Q: What is the target?

A: A bacterial protein with a thioredoxin-like fold, or possibly one domain of it. The site spans a helix, neighbouring strands and loops.

Q: The binder is a nanobody, numbered sequentially along its chain.

Target: MENIAWTIKMFILKRQPGPGGYTCCGPIGQTSEQIQDLQAAIESATGCQVEVYNVGRFGAEQPPRMVVDLMSTLGIKALPIVIMNDEAVSIGKVTPEPIIAAIKAKLAA

Starting nanobody: QVQLVESGGGLVQVGGSLRLSCVVSGSIDSNYDIGWYRQAPGKRREMVADISSSGRAEYAGSVKGRFTISRDNAKKTSYLQMNNVKPEDTGVYYCRLDGWNFYWGQGTQVTVSS

Predicted complex (target, then binder):
Amino acid sequence: MENIAWTIKMFILKRQPGPGGYTCCGPIGQTSEQIQDLQAAIESATGCQVEVYNVGRFGAEQPPRMVVDLMSTLGIKALPIVIMNDEAVSIGKVTPEPIIAAIKAKLAA
Amino acid sequence: QVQLVESGGGLVQVGGSLRLSCVVSGSIDSNYDIGWYRQAPGKRREMVADISSSGRAEYAGSVKGRFTISRDNAKKTSYLQMNNVKPEDTGVYYCRLDGWNFYWGQGTQVTVSS
Repeated sequence: MENIAWTIKMFILKRQPGPGGYTCCGPIGQTSEQIQDLQAAIESATGCQVEVYNVGRFGAEQPPRMVVDLMSTLGIKALPIVIMNDEAVSIGKVTPEPIIAAIKAKLAA
Repeated sequence: QVQLVESGGGLVQVGGSLRLSCVVSGSIDSNYDIGWYRQAPGKRREMVADISSSGRAEYAGSVKGRFTISRDNAKKTSYLQMNNVKPEDTGVYYCRLDGWNFYWGQGTQVTVSS
């Protein structure tokens, strides 16, 4: 097995302060602290580099079609979406353990 | 490319104060959040404070009431005012710019001595 450090893309919605970060069903998205904790845990456990993208930020770039399609189907509960080699390996898991397990399973394949 | 440069770190006595600065350079509009993170030796990097593009701030529980984050969009600069510092505040302090991508600075060392 090659010892290649993979770049992983993690798409999130960063929680906005104030009312825009909440619905009648509770908060939406992840806080800066939650995003940092998740990124650090994944990088530490897998050795992979995690690139984080905030789908709530309108700018020069758009989310990949796969991310748009998943959000259209599942709503914001699809996030975080974790992509390796253009394949979604985790959808809607907000804790590091299932994400790490999915990444390690993909690396072993 | 976006670059972030932290400054203002150094040695500070317990109970003292220190002000950190983070200057953003490169081609980017002001539609970003910016935050301060810290890493002590042997520990993971943790969030300290975050300030949104509209100026709303959030803090880690361990620093609430002692640290204040601010930003000056005209100068593309964020400040972290650290008051009543404790030994556990020792570490390398990084700023992070949160746009579509997240960008890190190189860090500035803060050492709290008794």

How are mutations judged?

A: Each round is compared with the incumbent, the best design so far. All structures and outcomes are computed predictions, not measurements.

Q: Should I expect p.Trp100Tyr, in CDR3, to change binding?

A: Yes, for the better. The smaller ring gives up target Phe11, Val55 and a hydrogen bond to Glu61, but packs against Tyr53, Asn54, Glu61 and Pro63 and keeps the backbone pairing with Asn54. It may simply fit more comfortably. Tyr100 carries forward.

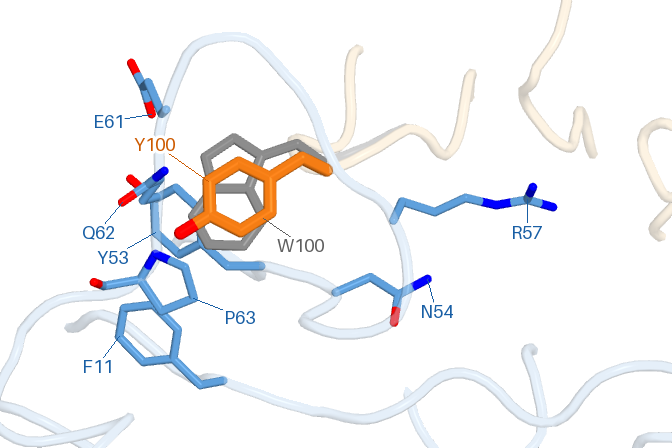
Position 100 with p.Trp100Tyr near target Tyr53, Asn54 and Pro63, with old side chains gray, new ones orange and target residues blue. Each close-up shows one of several predicted models, with close polar atoms joined by dashes; only those that persist from model to model count as bonds in the text.

Q: Do p.Asp98Ser and p.Tyr100Gln, both in CDR3, make the binder stickier?

A: No, it is predicted to be far less sticky, with no reliable placement. Binder Asp98's salt bridge to target Lys14 and the ring at 100 disappear together, so either could be responsible.

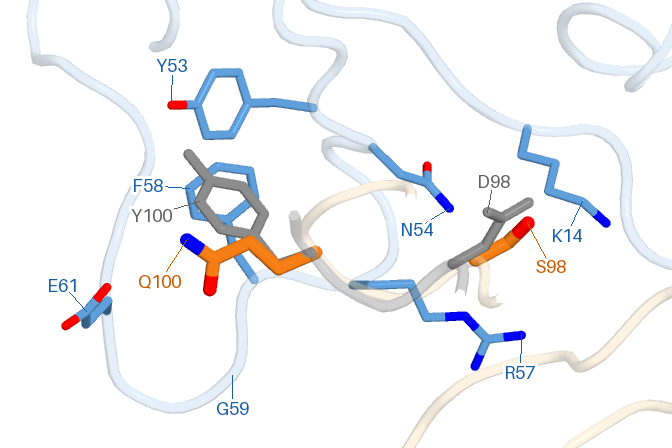
The p.Asp98Ser and p.Tyr100Gln sites near target Lys14, Tyr53 and Asn54.

Q: What is the predicted effect of p.Asn31Ile with p.Asp33Thr, in CDR1?

A: Negative, strongly. Binder Asn31 hydrogen-bonds to target Arg57, and Asp33 bridges Lys14 and Arg57. Neither replacement offers these basic residues a countercharge, which may explain why no convincing complex emerges.

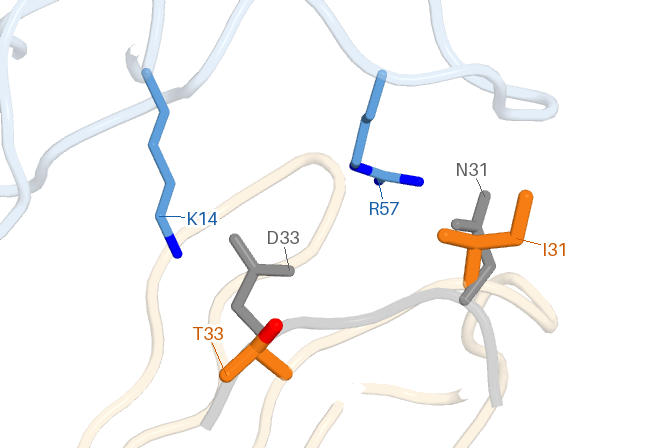
The p.Asn31Ile and p.Asp33Thr sites near target Lys14 and Arg57.

Q: Does the CDR3 variant with p.Arg96Tyr and p.Phe102Trp bind more tightly than the incumbent?

A: No, predicted binding is much weaker and the pose uncertain. Binder Arg96 hydrogen-bonds to target Gln36, despite sitting near positive Lys14, while Phe102 rests on Val52 and Asn54. Two bulky new rings may crowd this area.

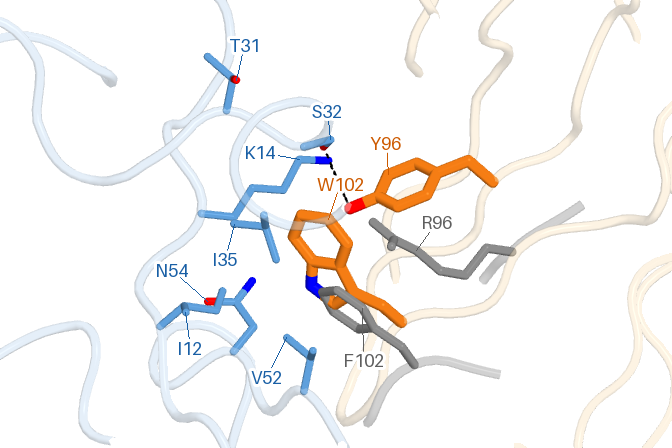
The p.Arg96Tyr and p.Phe102Trp sites near target Lys14, Val52 and Asn54.

Q: What's the verdict on p.Asp50Tyr, in CDR2?

A: Unfavorable: far weaker predicted binding, without a dependable pose. Binder Asp50 forms a salt bridge with target Lys14 and a hydrogen bond with Ser32. Tyrosine is neutral and much larger, and probably cannot do either job here.

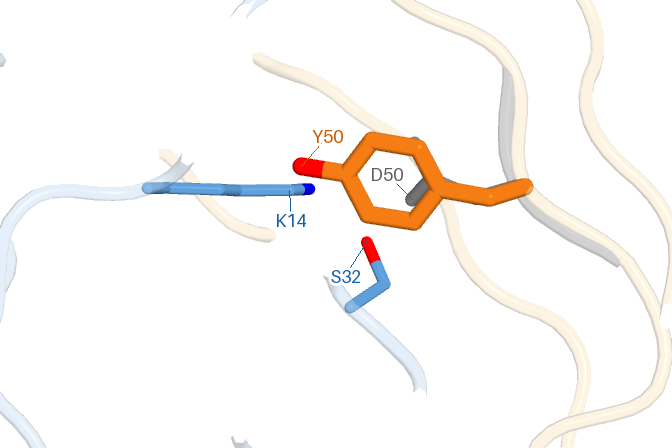
The p.Asp50Tyr variant laid onto the earlier pose, beside target Lys14 and Ser32.

Q: Is p.Asp50Asn with p.Tyr100Phe harmful or helpful?

A: Very harmful, with the model unable to settle on a complex. Asparagine keeps the shape of binder Asp50 but not its charge, and phenylalanine drops the hydroxyl of Tyr100. I suspect the lost salt bridge to target Lys14, but the two effects aren't separated.

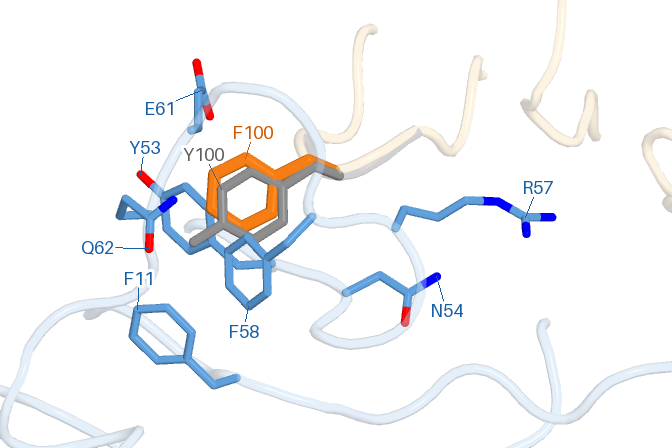
The p.Tyr100Phe site near target Tyr53, Asn54 and Glu61.

Q: Should I expect p.Asp33Ser with p.Asp50Trp to leave binding intact?

A: Expect a large change for the worse, and no trustworthy pose. Two of the binder's three acids around target Lys14 go at once, one of them also a partner of Arg57. Tryptophan's bulk may add to the trouble.

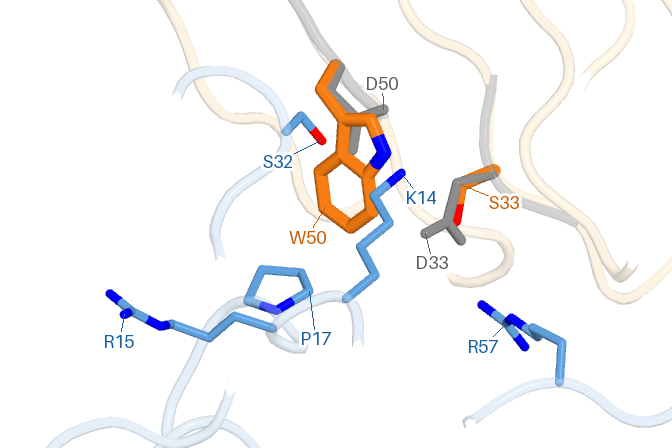
The p.Asp33Ser and p.Asp50Trp variant laid onto the earlier pose, near target Lys14, Ser32 and Arg57.

Q: Do p.Ser52Asp, in CDR2, and p.Arg96Phe make it stickier?

A: No, far less sticky in the prediction, which cannot place it securely. Binder Ser52 lies against target Pro17, which offers an acid no countercharge, and phenylalanine cannot make Arg96's hydrogen bond to Gln36. Either could matter.

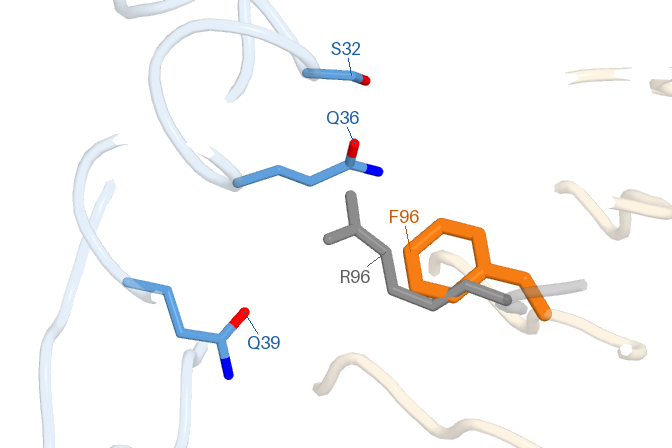
The p.Arg96Phe site near target Ser32, Gln36 and Gln39.

Q: What's the predicted effect of p.Asn31Asp with p.Ser52Asn?

A: Positive. Binder Asp31 now forms a salt bridge with target Arg57, while Asn52 stays against Pro17 and adds a hydrogen bond to Gln16. Binder Asp33 and Asp98 also gain hydrogen bonds, though Trp104 leaves target Gln36. The richer polar network plausibly helps, and both mutations carry forward.

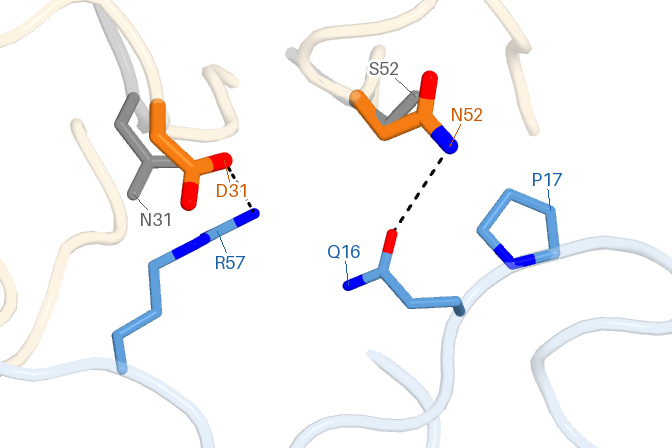
The p.Asn31Asp and p.Ser52Asn sites near target Gln16, Pro17 and Arg57.

Q: With p.Asp33Trp and p.Tyr100His, does it bind more tightly than the incumbent?

A: No, modelled binding is far weaker, with no clear pose. Binder Asp33's links to target Lys14, Arg57 and Gln16 are forfeited, and histidine may cover less of the surface from Tyr53 to Pro63 than tyrosine does.

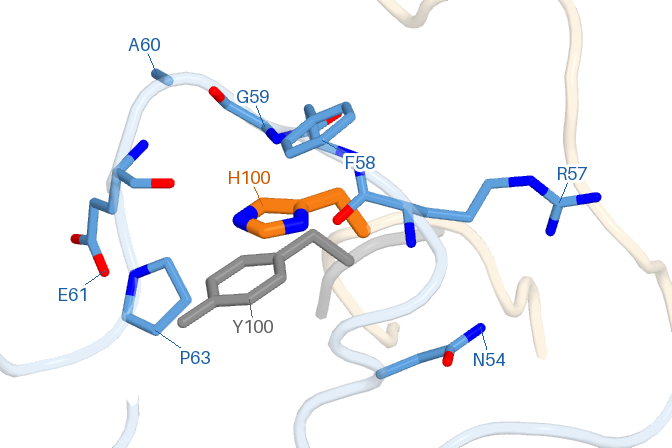
The p.Tyr100His site laid onto the earlier pose, near target Asn54, Phe58 and Pro63.

Q: What's the verdict on p.Tyr100Asn with p.Phe102Asn?

A: Unfavorable: much weaker predicted binding and an unresolved placement. Both binder rings cover the target strand running from Val52 to Asn54, and small polar amides probably bury too little of it.

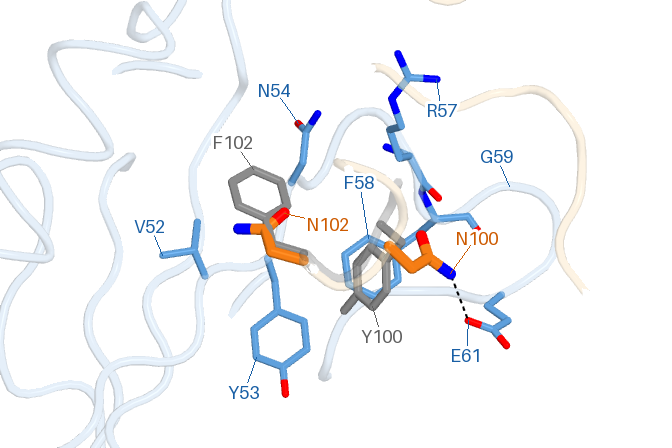
The p.Tyr100Asn and p.Phe102Asn sites near target Val52, Tyr53 and Asn54.

Q: Is p.Phe102Tyr alone harmful or helpful?

A: Predicted to be very harmful. The ring still touches target Val52 but loses Asn54. That small shift hardly explains so large a drop; perhaps the added hydroxyl has no room or no partner.

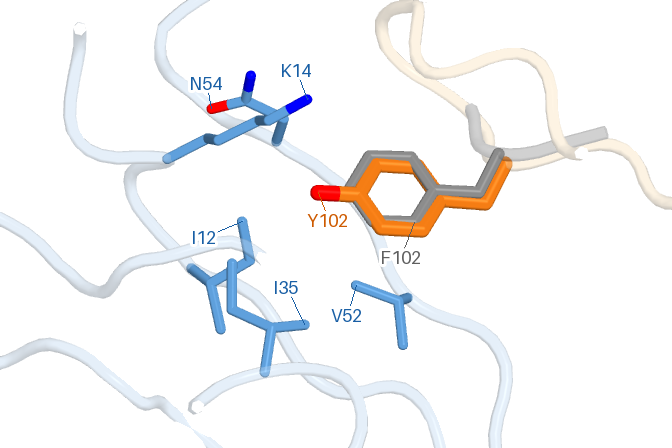
The p.Phe102Tyr site near target Ile35, Val52 and Asn54.

Q: Should I expect p.Arg56Gly, in CDR2, with p.Asn101Lys, in CDR3, to change binding?

A: Yes, for the better. Binder Lys101 keeps the contact with target Tyr53 and adds a salt bridge to Glu51. Gly56 only grazes Pro17, where arginine rested, and binder Asp29 gains a hydrogen bond to the backbone of target Ala60. The new charge pair is a plausible cause, but isn't isolated. Both mutations are kept.

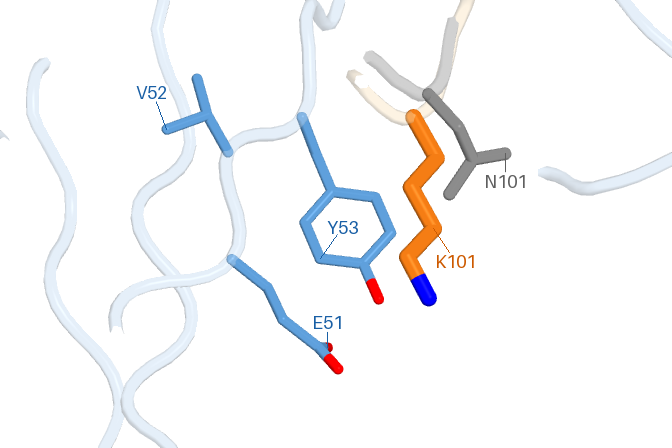
The p.Asn101Lys site near target Glu51 and Tyr53.

Q: Do p.Ser30Thr and p.Ile34Met, in CDR1, make it stickier?

A: Yes, stickier by prediction. Binder Thr30, with its extra methyl, packs against target Phe58, where serine had no lasting contact. Position 34 makes no steady contact either way, so any contribution is probably indirect. Both join the incumbent.

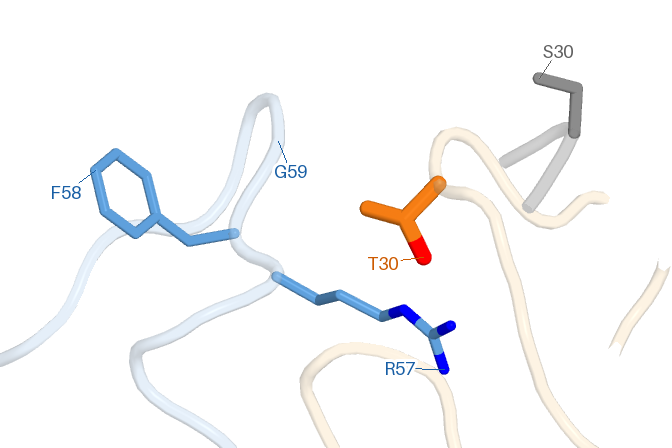
The p.Ser30Thr site near target Phe58, with the old binder laid onto the new pose.

Q: What is the predicted effect of p.Glu58Arg, in CDR2, with p.Arg96Phe?

A: Negative, strongly. Binder Glu58 lies against target Pro17 and Arg96 hydrogen-bonds to Gln36, whereas neither replacement holds a contact. Framework Arg44 also shifts from target Ala40 and Ala41 to Asp37, suggesting a disturbed fit.

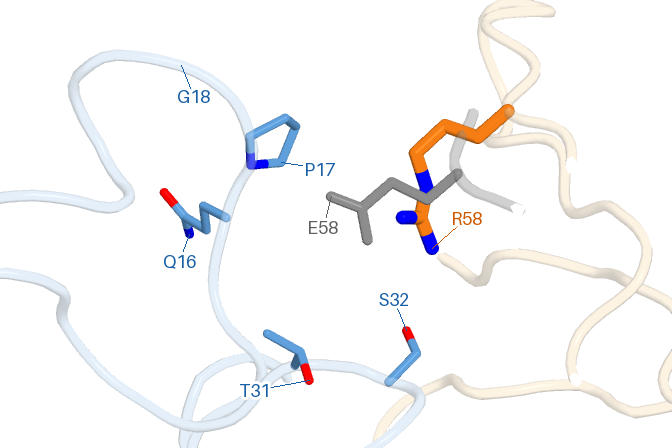
The p.Glu58Arg site near target Gln16, Pro17 and Gly18.

Q: With p.Asp31Thr and p.Tyr100Arg, does it bind more tightly than the incumbent?

A: No, predicted binding is essentially unchanged. Binder Thr31 trades the salt bridge with target Arg57 for hydrogen bonds. Arg100 packs less widely but keeps the backbone pairing with target Asn54 and forms a salt bridge with Glu61, which may compensate. The incumbent stays.

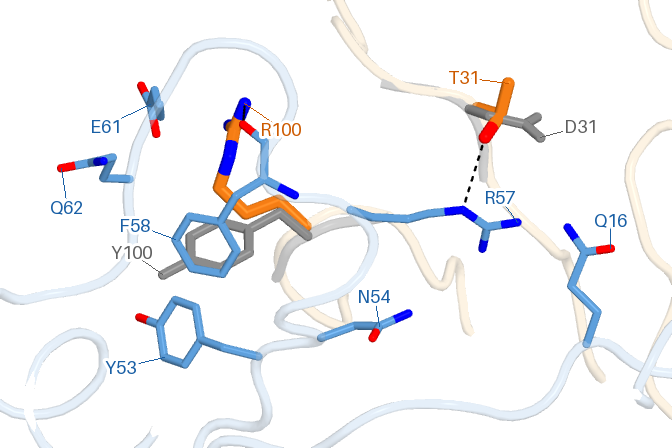
The p.Asp31Thr and p.Tyr100Arg sites near target Asn54, Arg57 and Glu61.

Q: What's the verdict on p.Asp31Asn?

A: Indifferent: no real predicted change, so Asp31 stays. Asparagine only brushes target Arg57, suggesting that the salt bridge adds little in this design.

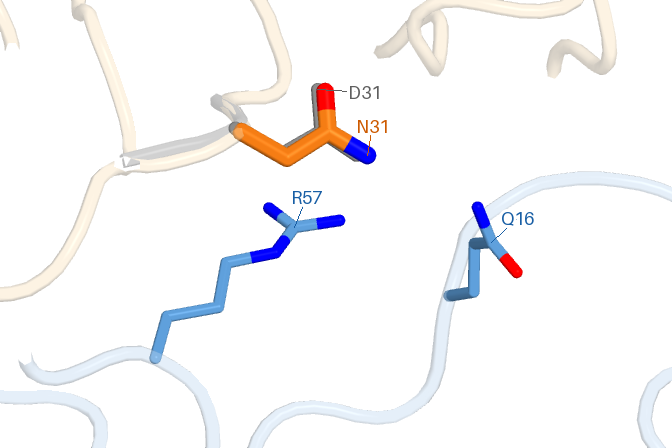
The p.Asp31Asn site near target Gln16 and Arg57.

Q: Is p.Asp31Lys harmful or helpful?

A: Neither; it is modelled as roughly neutral, and the incumbent stands. Lysine makes little contact with target Arg57. Even reversing the charge is tolerated, perhaps because the side chain can point away.

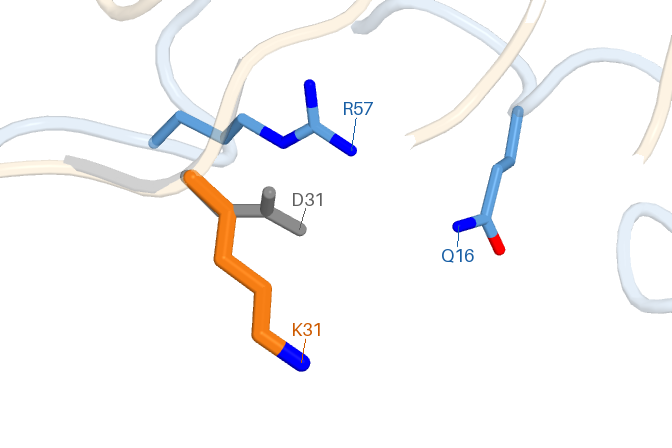
The p.Asp31Lys site near target Gln16 and Arg57.

Q: Which design comes out best?

A: The one combining p.Ser30Thr, p.Asn31Asp, p.Ile34Met, p.Ser52Asn, p.Arg56Gly, p.Trp100Tyr and p.Asn101Lys. It is predicted to bind far better than the start, with a confidently modelled interface.

Its sequence: QVQLVESGGGLVQVGGSLRLSCVVSGSIDTDYDMGWYRQAPGKRREMVADINSSGGAEYAGSVKGRFTISRDNAKKTSYLQMNNVKPEDTGVYYCRLDGYKFYWGQGTQVTVSS

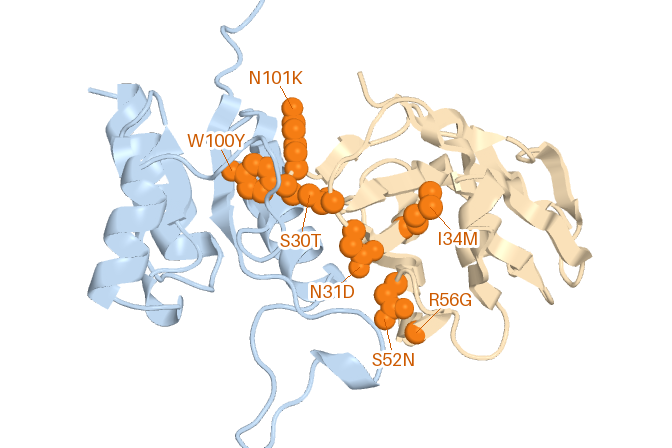
The whole final complex, target pale blue and binder pale orange, with side chains that differ from the start as orange spheres.

Q: What does this target want from a binder?

A: The predictions favor acids at binder positions 33, 50 and 98 around target Lys14, with Asp33 also reaching Arg57. Every variant removing one fares much worse, though only position 50 is changed alone.

Along the target strand, they favor phenylalanine at binder position 102 and tyrosine over tryptophan at 100, with the backbone paired to target Asn54. Arginine at 100 also appears workable, at least alongside Thr31. Binder Lys101 facing target Glu51, Thr30 against Phe58 and Asn52 beside Pro17 each arrive in a favorable pair of mutations. Position 31 is permissive.

The predictions argue against neutralizing the acidic cluster, putting a large ring at 50 or adding a hydroxyl at 102. Less certainly, they disfavor aromatic replacements for binder Arg96, which hydrogen-bonds to target Gln36.